User: What is the target, and where does the binder sit on it?

Expert: The target is an AsnC family transcriptional regulator from Paracoccaceae, possibly just one domain of it. The binder, a nanobody, sits on a helical stretch and the neighboring strands and loops. The structures and outcomes here are all computed, so better and worse reflect predictions rather than measured affinities.

User: These are the starting sequences.

Target: MNCVFVQFRCTPGKTYEVATAIYDREIVSELFSTSGDWDLIAKIYIPSDADVGHYLSEKLFDIPDIVRTLTTMTFKAF

Nanobody: QVQLQESGGGLVQPGGSLRLSCSASGSVSSDMIFGWYRQALGKQRELVANILSSGRAKYIDSVKGRFTISRDNAKNMVYLQMNSLKPEDTAVYFCNADWGFAAVTEDDEDYWGQGTQVTVSS

A model of the two together, with the target as the first chain:
Amino acid sequence: MNCVFVQFRCTPGKTYEVATAIYDREIVSELFSTSGDWDLIAKIYIPSDADVGHYLSEKLFDIPDIVRTLTTMTFKAF
Amino acid sequence: QVQLQESGGGLVQPGGSLRLSCSASGSVSSDMIFGWYRQALGKQRELVANILSSGRAKYIDSVKGRFTISRDNAKNMVYLQMNSLKPEDTAVYFCNADWGFAAVTEDDEDYWGQGTQVTVSS
């Protein structure tokens, strides 16, 4: 399993609905609302043999009101 | 570093059909989400359909059953088959390539074609 962080920018006023939809996909270990230019951050574990972009797209593609995302890859946990 | 070029627009009568094509070149990735958007005169640009490299697609309600998006990953082509066209489908149609969940920097922006005009008139 590889760990990635995904930040989401949502349609204004839709952050709660988006967060609920993301959480219901049962791929997120932790999900937080955040200050600044992004609305949500998710910690997601991805199968080591999966392409990150393909895996996330197949799981999250049909959630409305996600305007933009940013995916941060990780290498080592301390 | 992705270039998109649309073709296949034109003038058709109500009930007619058109097939739009989009050729993608440059640093195309299978992680990209391709889509068709449209902008009618005086309106905001709206999504019509998106498609993943797996072939999974989604559509706005007003075109479901009439439009079909498809892609040829080997040729980097994206198509929009438009059947049962109505006057309200009149718009400039744009091809889009979006990094989606593969965006790893804030500089990973969308790519857009120049647009192709579709006019449906009686």

Numbering is sequential along each chain, not by an antibody scheme. Each design mutates the nanobody and is compared with the best design so far. What does N50→Y do?

Expert: It is predicted to weaken binding. N50, in CDR2, rests against the target's F61. Tyrosine could in principle pair with that ring, but the complex can no longer be modelled with confidence, which suggests too little room for it.

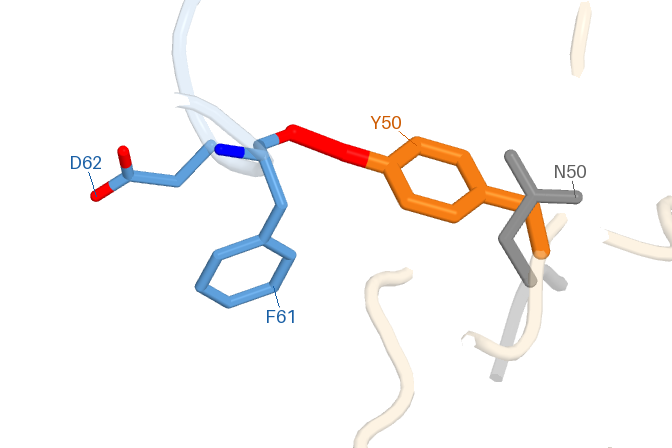
N50→Y beside target F61 and D62, with the old side chain gray, the new one orange and target residues blue. In every panel, a dashed line is a polar contact in that particular model; the text follows the consensus of the predictions, so the two can differ.

User: What about D31→E, L52→T and A102→D together?

Expert: A large drop in affinity is expected, and no reliable pose emerges. In CDR1, D31 hydrogen-bonds to target H54 but lies near the like-charged target D51, and glutamate keeps that charge. Threonine shrinks L52, which lies against target S57, E58 and F61, while aspartate adds a charge where A102 grazes target G53. Any of these could contribute.

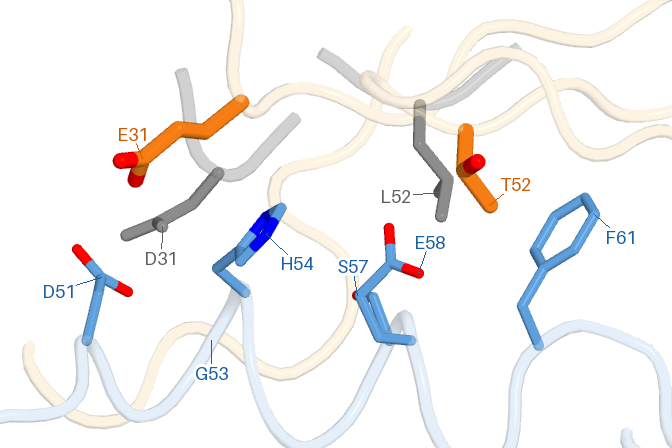
L52→T and D31→E with target D51, G53, H54, S57, E58 and F61.

User: And L52→F alone?

Expert: It is computed to be strongly unfavorable. Leucine in this CDR2 position fits against target S57, E58 and F61, whereas phenylalanine leaves the binding mode uncertain. Both are hydrophobic, so size and shape probably matter here as well as greasiness.

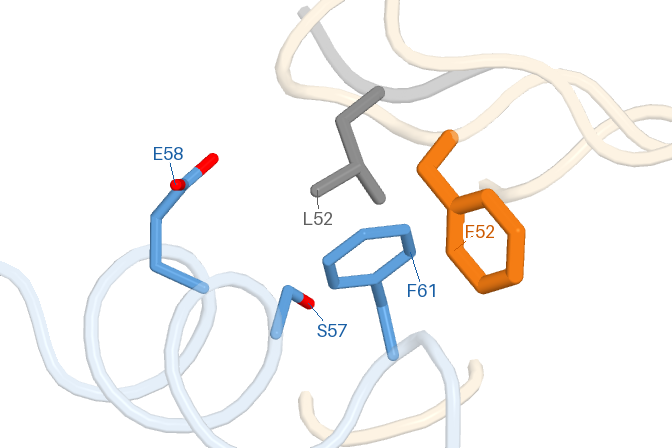
L52→F with target S57, E58 and F61.

User: How does S30→H fare?

Expert: The mutation is expected to reduce affinity. S30, in CDR1, hydrogen-bonds to target H54 through both backbone and side chain. Histidine can form hydrogen bonds too, but its ring may be too bulky to stand in for a small hydroxyl. Its own contacts are unknown, because the pose is unreliable.

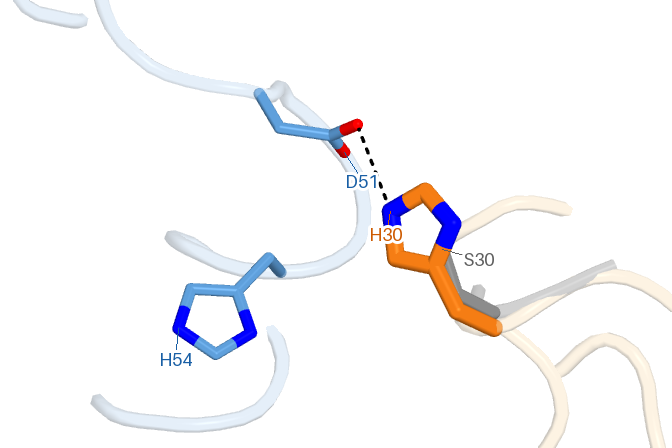
S30→H near target D51 and H54.

User: What happens with D110→M?

Expert: Predicted binding is essentially unchanged. Neither aspartate nor methionine at this CDR3 position keeps a steady contact with the target, which probably explains why losing the charge matters so little. The mutation is not kept.

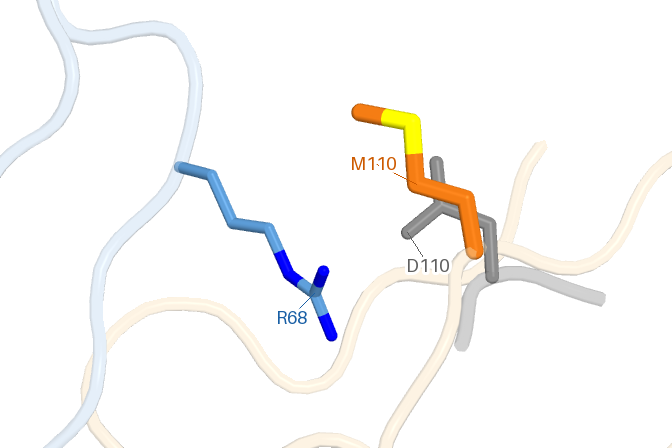
D110→M with target R68.

User: And F101→V?

Expert: This is predicted to weaken binding. F101, in CDR3, nestles among target L56, S57, L60 and T69, and its backbone hydrogen-bonds to target T71. The valine design has no dependable pose. Its short side chain likely cannot fill the partly hydrophobic space between helix and strand that the ring occupies.

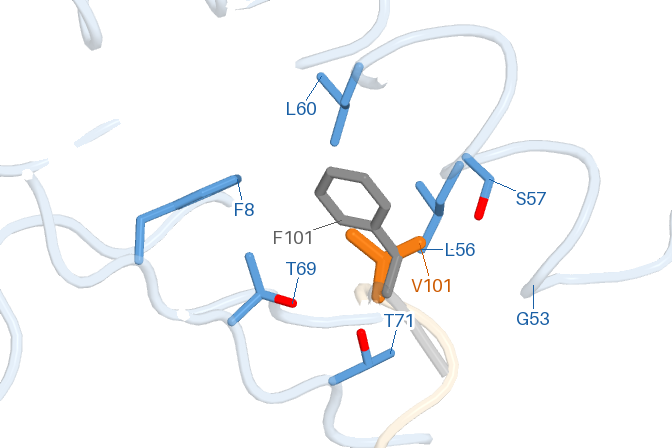
F101→V among target F8, L56, S57, L60, T69 and T71.

User: What does R56→N change?

Expert: Affinity is expected to stay about the same. R56, in CDR2, forms salt bridges with target E58 and D62, hydrogen-bonds to the backbone of E58 and leans on target F61. Asparagine retains only the F61 contact. The charge pairs thus seem dispensable, perhaps because water competes for them. The starting sequence remains the best design so far.

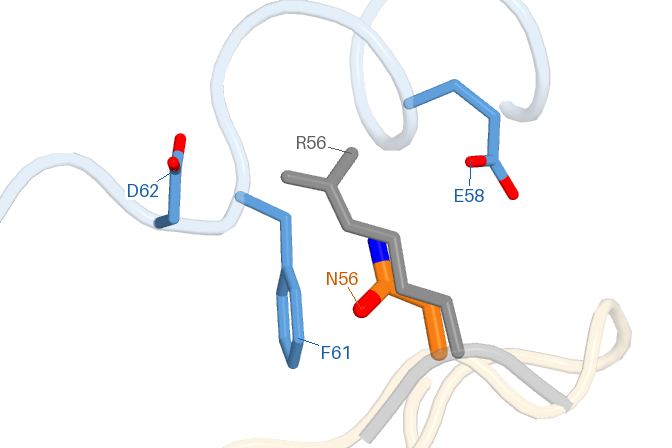
R56→N with target E58, F61 and D62.

User: What about G100→L?

Expert: It is predicted to weaken binding sharply. The backbone of G100, in CDR3, hydrogen-bonds to T69 on a target strand, and with leucine the nanobody cannot be placed confidently. Glycine allows a close approach and unusual backbone angles, and a side chain may interfere with either.

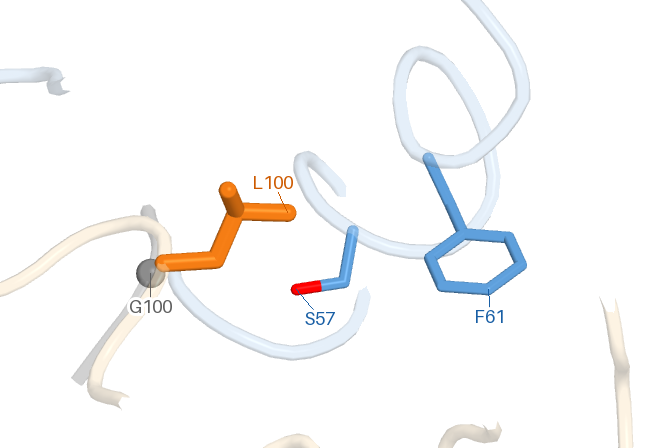
G100→L near target S57 and F61.

User: How do I51→L, R56→K and D108→Y do together?

Expert: The combination is computed to be unfavorable, with no trustworthy pose. Originally, I51 in CDR2 only brushes target F61, and D108 in CDR3 only brushes target R68. Lysine keeps the positive charge that R56 offers target E58 and D62. Since asparagine is tolerated there, the old contacts give no clear explanation.

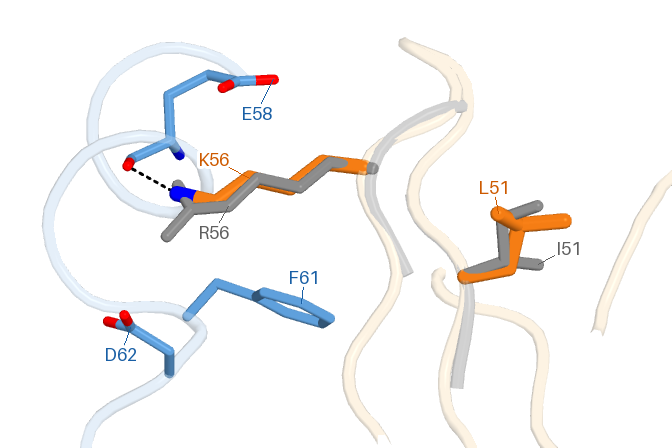
R56→K and I51→L with target E58, F61 and D62.

User: And L52→M, K58→F and A103→F?

Expert: They are expected to reduce affinity greatly. L52 and K58, in CDR2, both touch target F61, and K58 also hydrogen-bonds to its backbone, which a phenylalanine side chain cannot do. A103, in CDR3, pairs backbone to backbone with target T71. Two new rings and a reshaped position 52 may crowd the interface, but the model is too uncertain to show where.

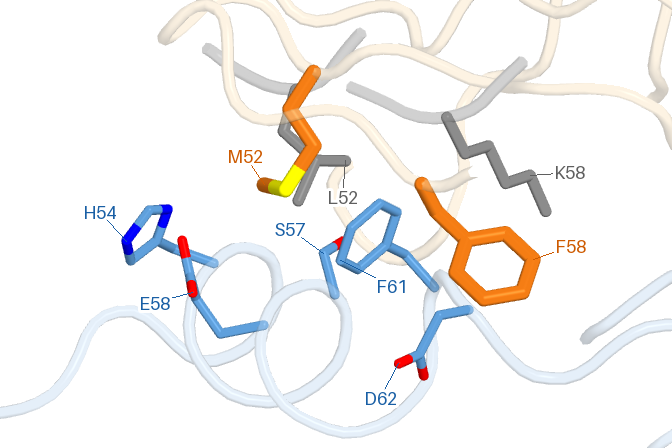
L52→M and K58→F with target H54, S57, E58, F61 and D62.

User: What is the outcome of I33→V, L52→I and G100→Y?

Expert: Binding is predicted to weaken substantially, and no convincing complex forms. Valine and isoleucine subtly reshape I33 and L52, which both contact target F61. Tyrosine adds bulk where G100 bonds to target T69. Given the leucine result at position 100, tyrosine is a plausible cause, though it is not isolated.

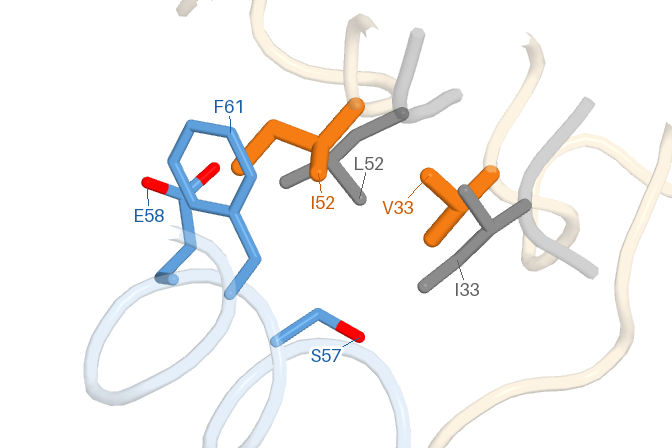
L52→I and I33→V with target S57, E58 and F61.

User: What about D31→E, F101→L and D108→P?

Expert: This set is computed to be highly unfavorable. Glutamate keeps a negative charge near target D51, leucine removes the ring lying against target L56 and L60, and proline restricts CDR3 where D108 skims target R68. The pose is unresolved and the effects cannot be separated, although the result fits a preference for phenylalanine at 101.

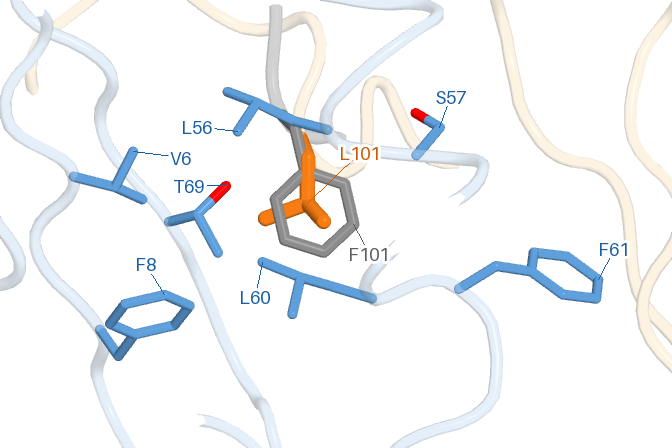
F101→L among target V6, F8, L56, S57, L60, F61 and T69.

User: How does E109→Y fare?

Expert: It is expected to enhance affinity. E109, in CDR3, hardly reaches target R68 despite their opposite charges, whereas tyrosine packs against it. An aromatic ring offers a broad surface to arginine's long chain and flat, charged tip, which may be worth more than a loose attraction. This becomes the best design so far, and Y109 is carried forward.

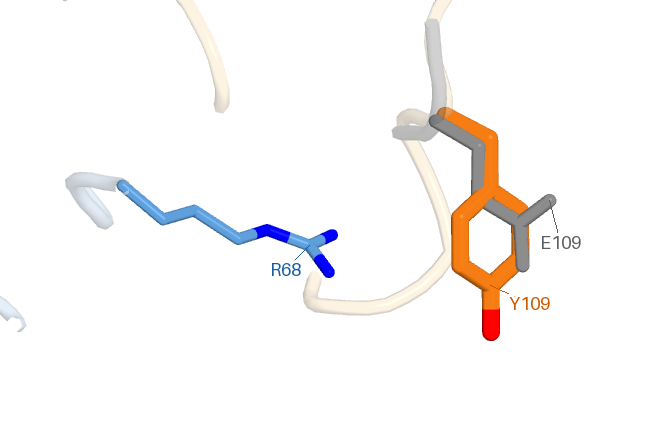
E109→Y beside target R68.

User: What do D31→R, L52→F and A103→G do on that background?

Expert: A steep loss of affinity is expected, with no well-defined pose. Arginine could complement target D51, and glycine may loosen the backbone that pairs with target T71. However, L52→F, facing target S57, E58 and F61, is strongly unfavorable alone in the predictions, so little can be learned about the other two.

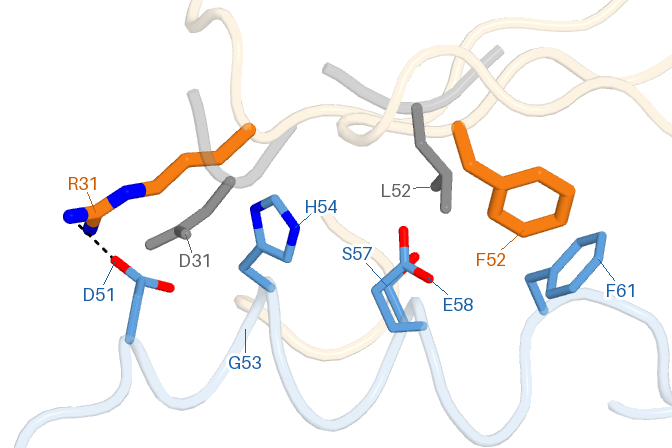
L52→F and D31→R with target D51, G53, H54, S57, E58 and F61.

User: And I33→F?

Expert: The mutation is computed to be unfavorable. I33, in CDR1, touches target F61, and phenylalanine reaches target S57 as well. Elsewhere, the nanobody's Y109 loses its packing on target R68, while its D110 gains a salt bridge to that arginine. The larger ring may shift CDR3, so extra local contact need not improve the whole interface.

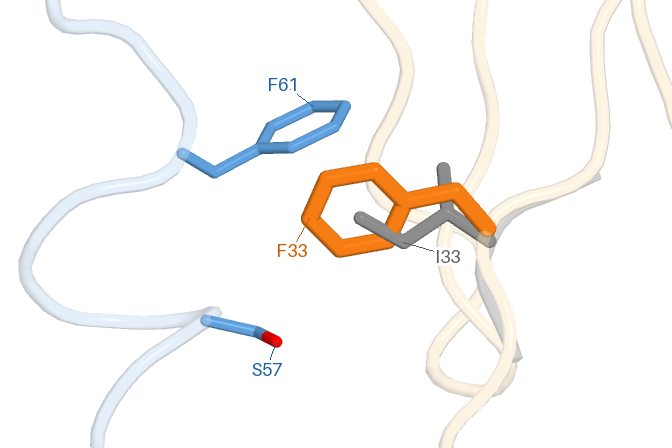
I33→F with target S57 and F61.

User: What happens with L52→D, K58→N and A102→P?

Expert: They are predicted to weaken binding severely, leaving the pose in doubt. Aspartate puts a negative charge where L52 meets target E58 and F61. Asparagine shortens K58, which bonds to the backbone of target F61. Proline constrains CDR3 between F101 and A103, both backbone partners of target T71. No single mutation can be blamed.

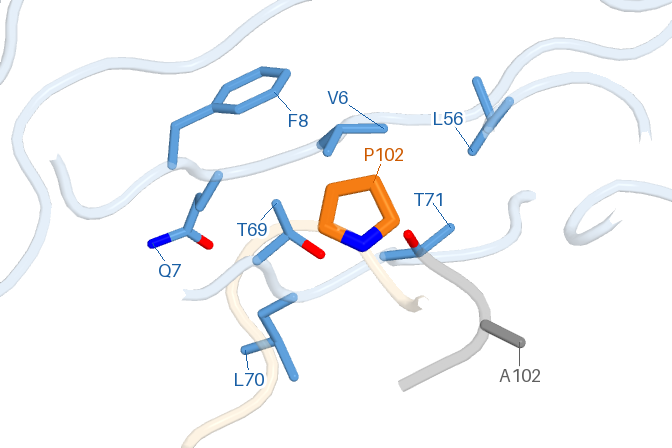
A102→P, laid onto the earlier design's pose, with target V6, F8, L56, T69, L70 and T71.

User: What about S30→K, R56→K and G100→S?

Expert: Affinity is expected to fall markedly, and the nanobody has no reliable placement. S30 loses the hydroxyl that bonds to target H54, position 56 stays positive near target E58 and D62, and G100 gains a side chain beside target T69. Positions 30 and 100 are the likelier causes, as single mutations at each also weaken predicted binding.

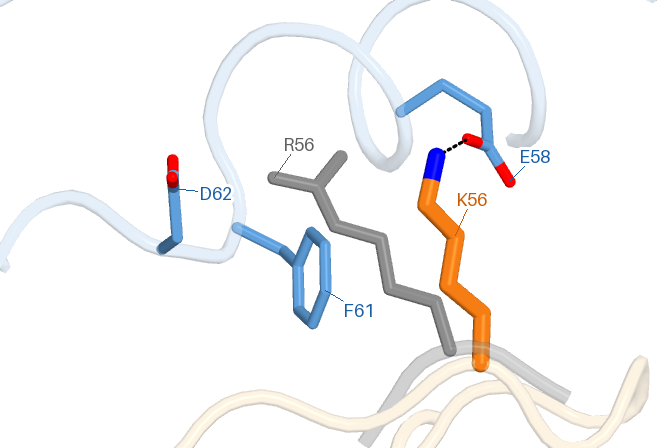
R56→K with target E58, F61 and D62.

User: And D31→H, K58→N and V104→W?

Expert: Together they are predicted to strengthen binding. D31 bonds to target H54 but faces the like charge of target D51. H31 instead hydrogen-bonds to D51 and packs against D51, G53 and H54, plausibly relieving repulsion. N58 gives up lysine's hydrogen bond to target F61 but rests on F61 and D62. In CDR3, V104 only grazes target L70, T71 and M73, while the larger W104 settles against target V52 and T71.

The nanobody's F101 also gains contact with target V6 and F8, and its I33 loses contact with target F61. The credit belongs to the three mutations jointly, and all are kept.

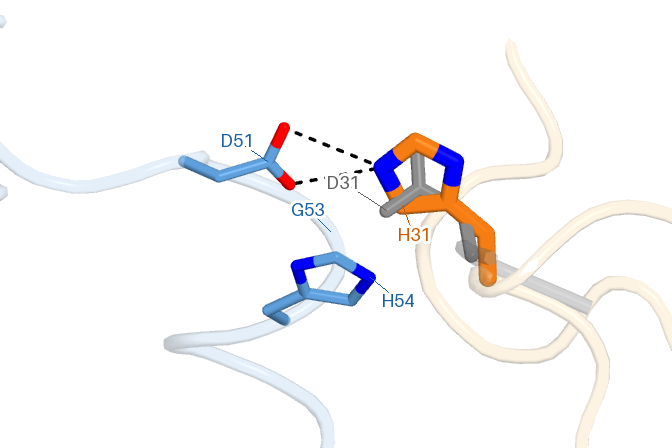
D31→H with target D51, G53 and H54.

User: Which design is best overall?

Expert: It is this last one, carrying D31→H, K58→N, V104→W and E109→Y. Its predicted binding is much stronger than the start's, though the modelled interface is only moderately confident. Y109 no longer shows a steady contact here, while the nanobody's E106 bonds through its backbone to target R68 and packs on target L70.

Final nanobody: QVQLQESGGGLVQPGGSLRLSCSASGSVSSHMIFGWYRQALGKQRELVANILSSGRANYIDSVKGRFTISRDNAKNMVYLQMNSLKPEDTAVYFCNADWGFAAWTEDDYDYWGQGTQVTVSS

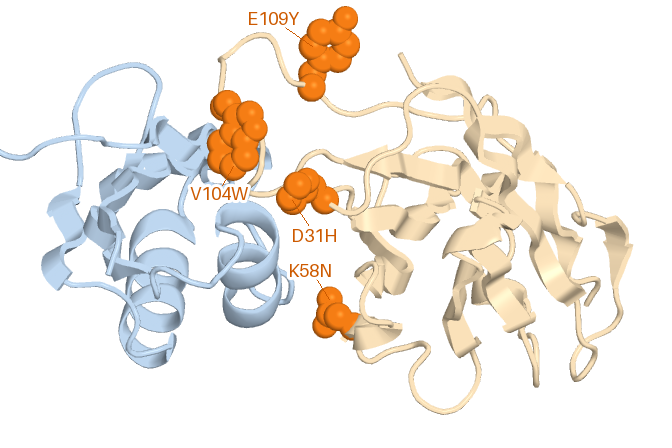
The final complex, with the target pale blue, the binder pale orange and side chains that differ from the start as orange spheres.

User: So what does this target want from a binder?

Expert: The predictions favor a CDR3 that follows the target strand at T69 and T71 through backbone hydrogen bonds, with glycine at 100, alanine at 103 and phenylalanine at 101 reaching target V6, F8, L56 and L60. Around target F61, they favor leucine at 52 and a compact asparagine at 50. Near target H54, they favor a small serine at 30.

Histidine at 31, asparagine at 58 and tryptophan at 104 are supported as a group, suggesting a non-acidic partner for target D51 and a broad ring for target V52. Tyrosine at 109 is favored too, though its contact with target R68 varies. Charge at 56 and 110 appears optional.

The predictions argue against aromatic rings at 33, 50 or 52, bulk at 30 or 100, and a smaller side chain at 101.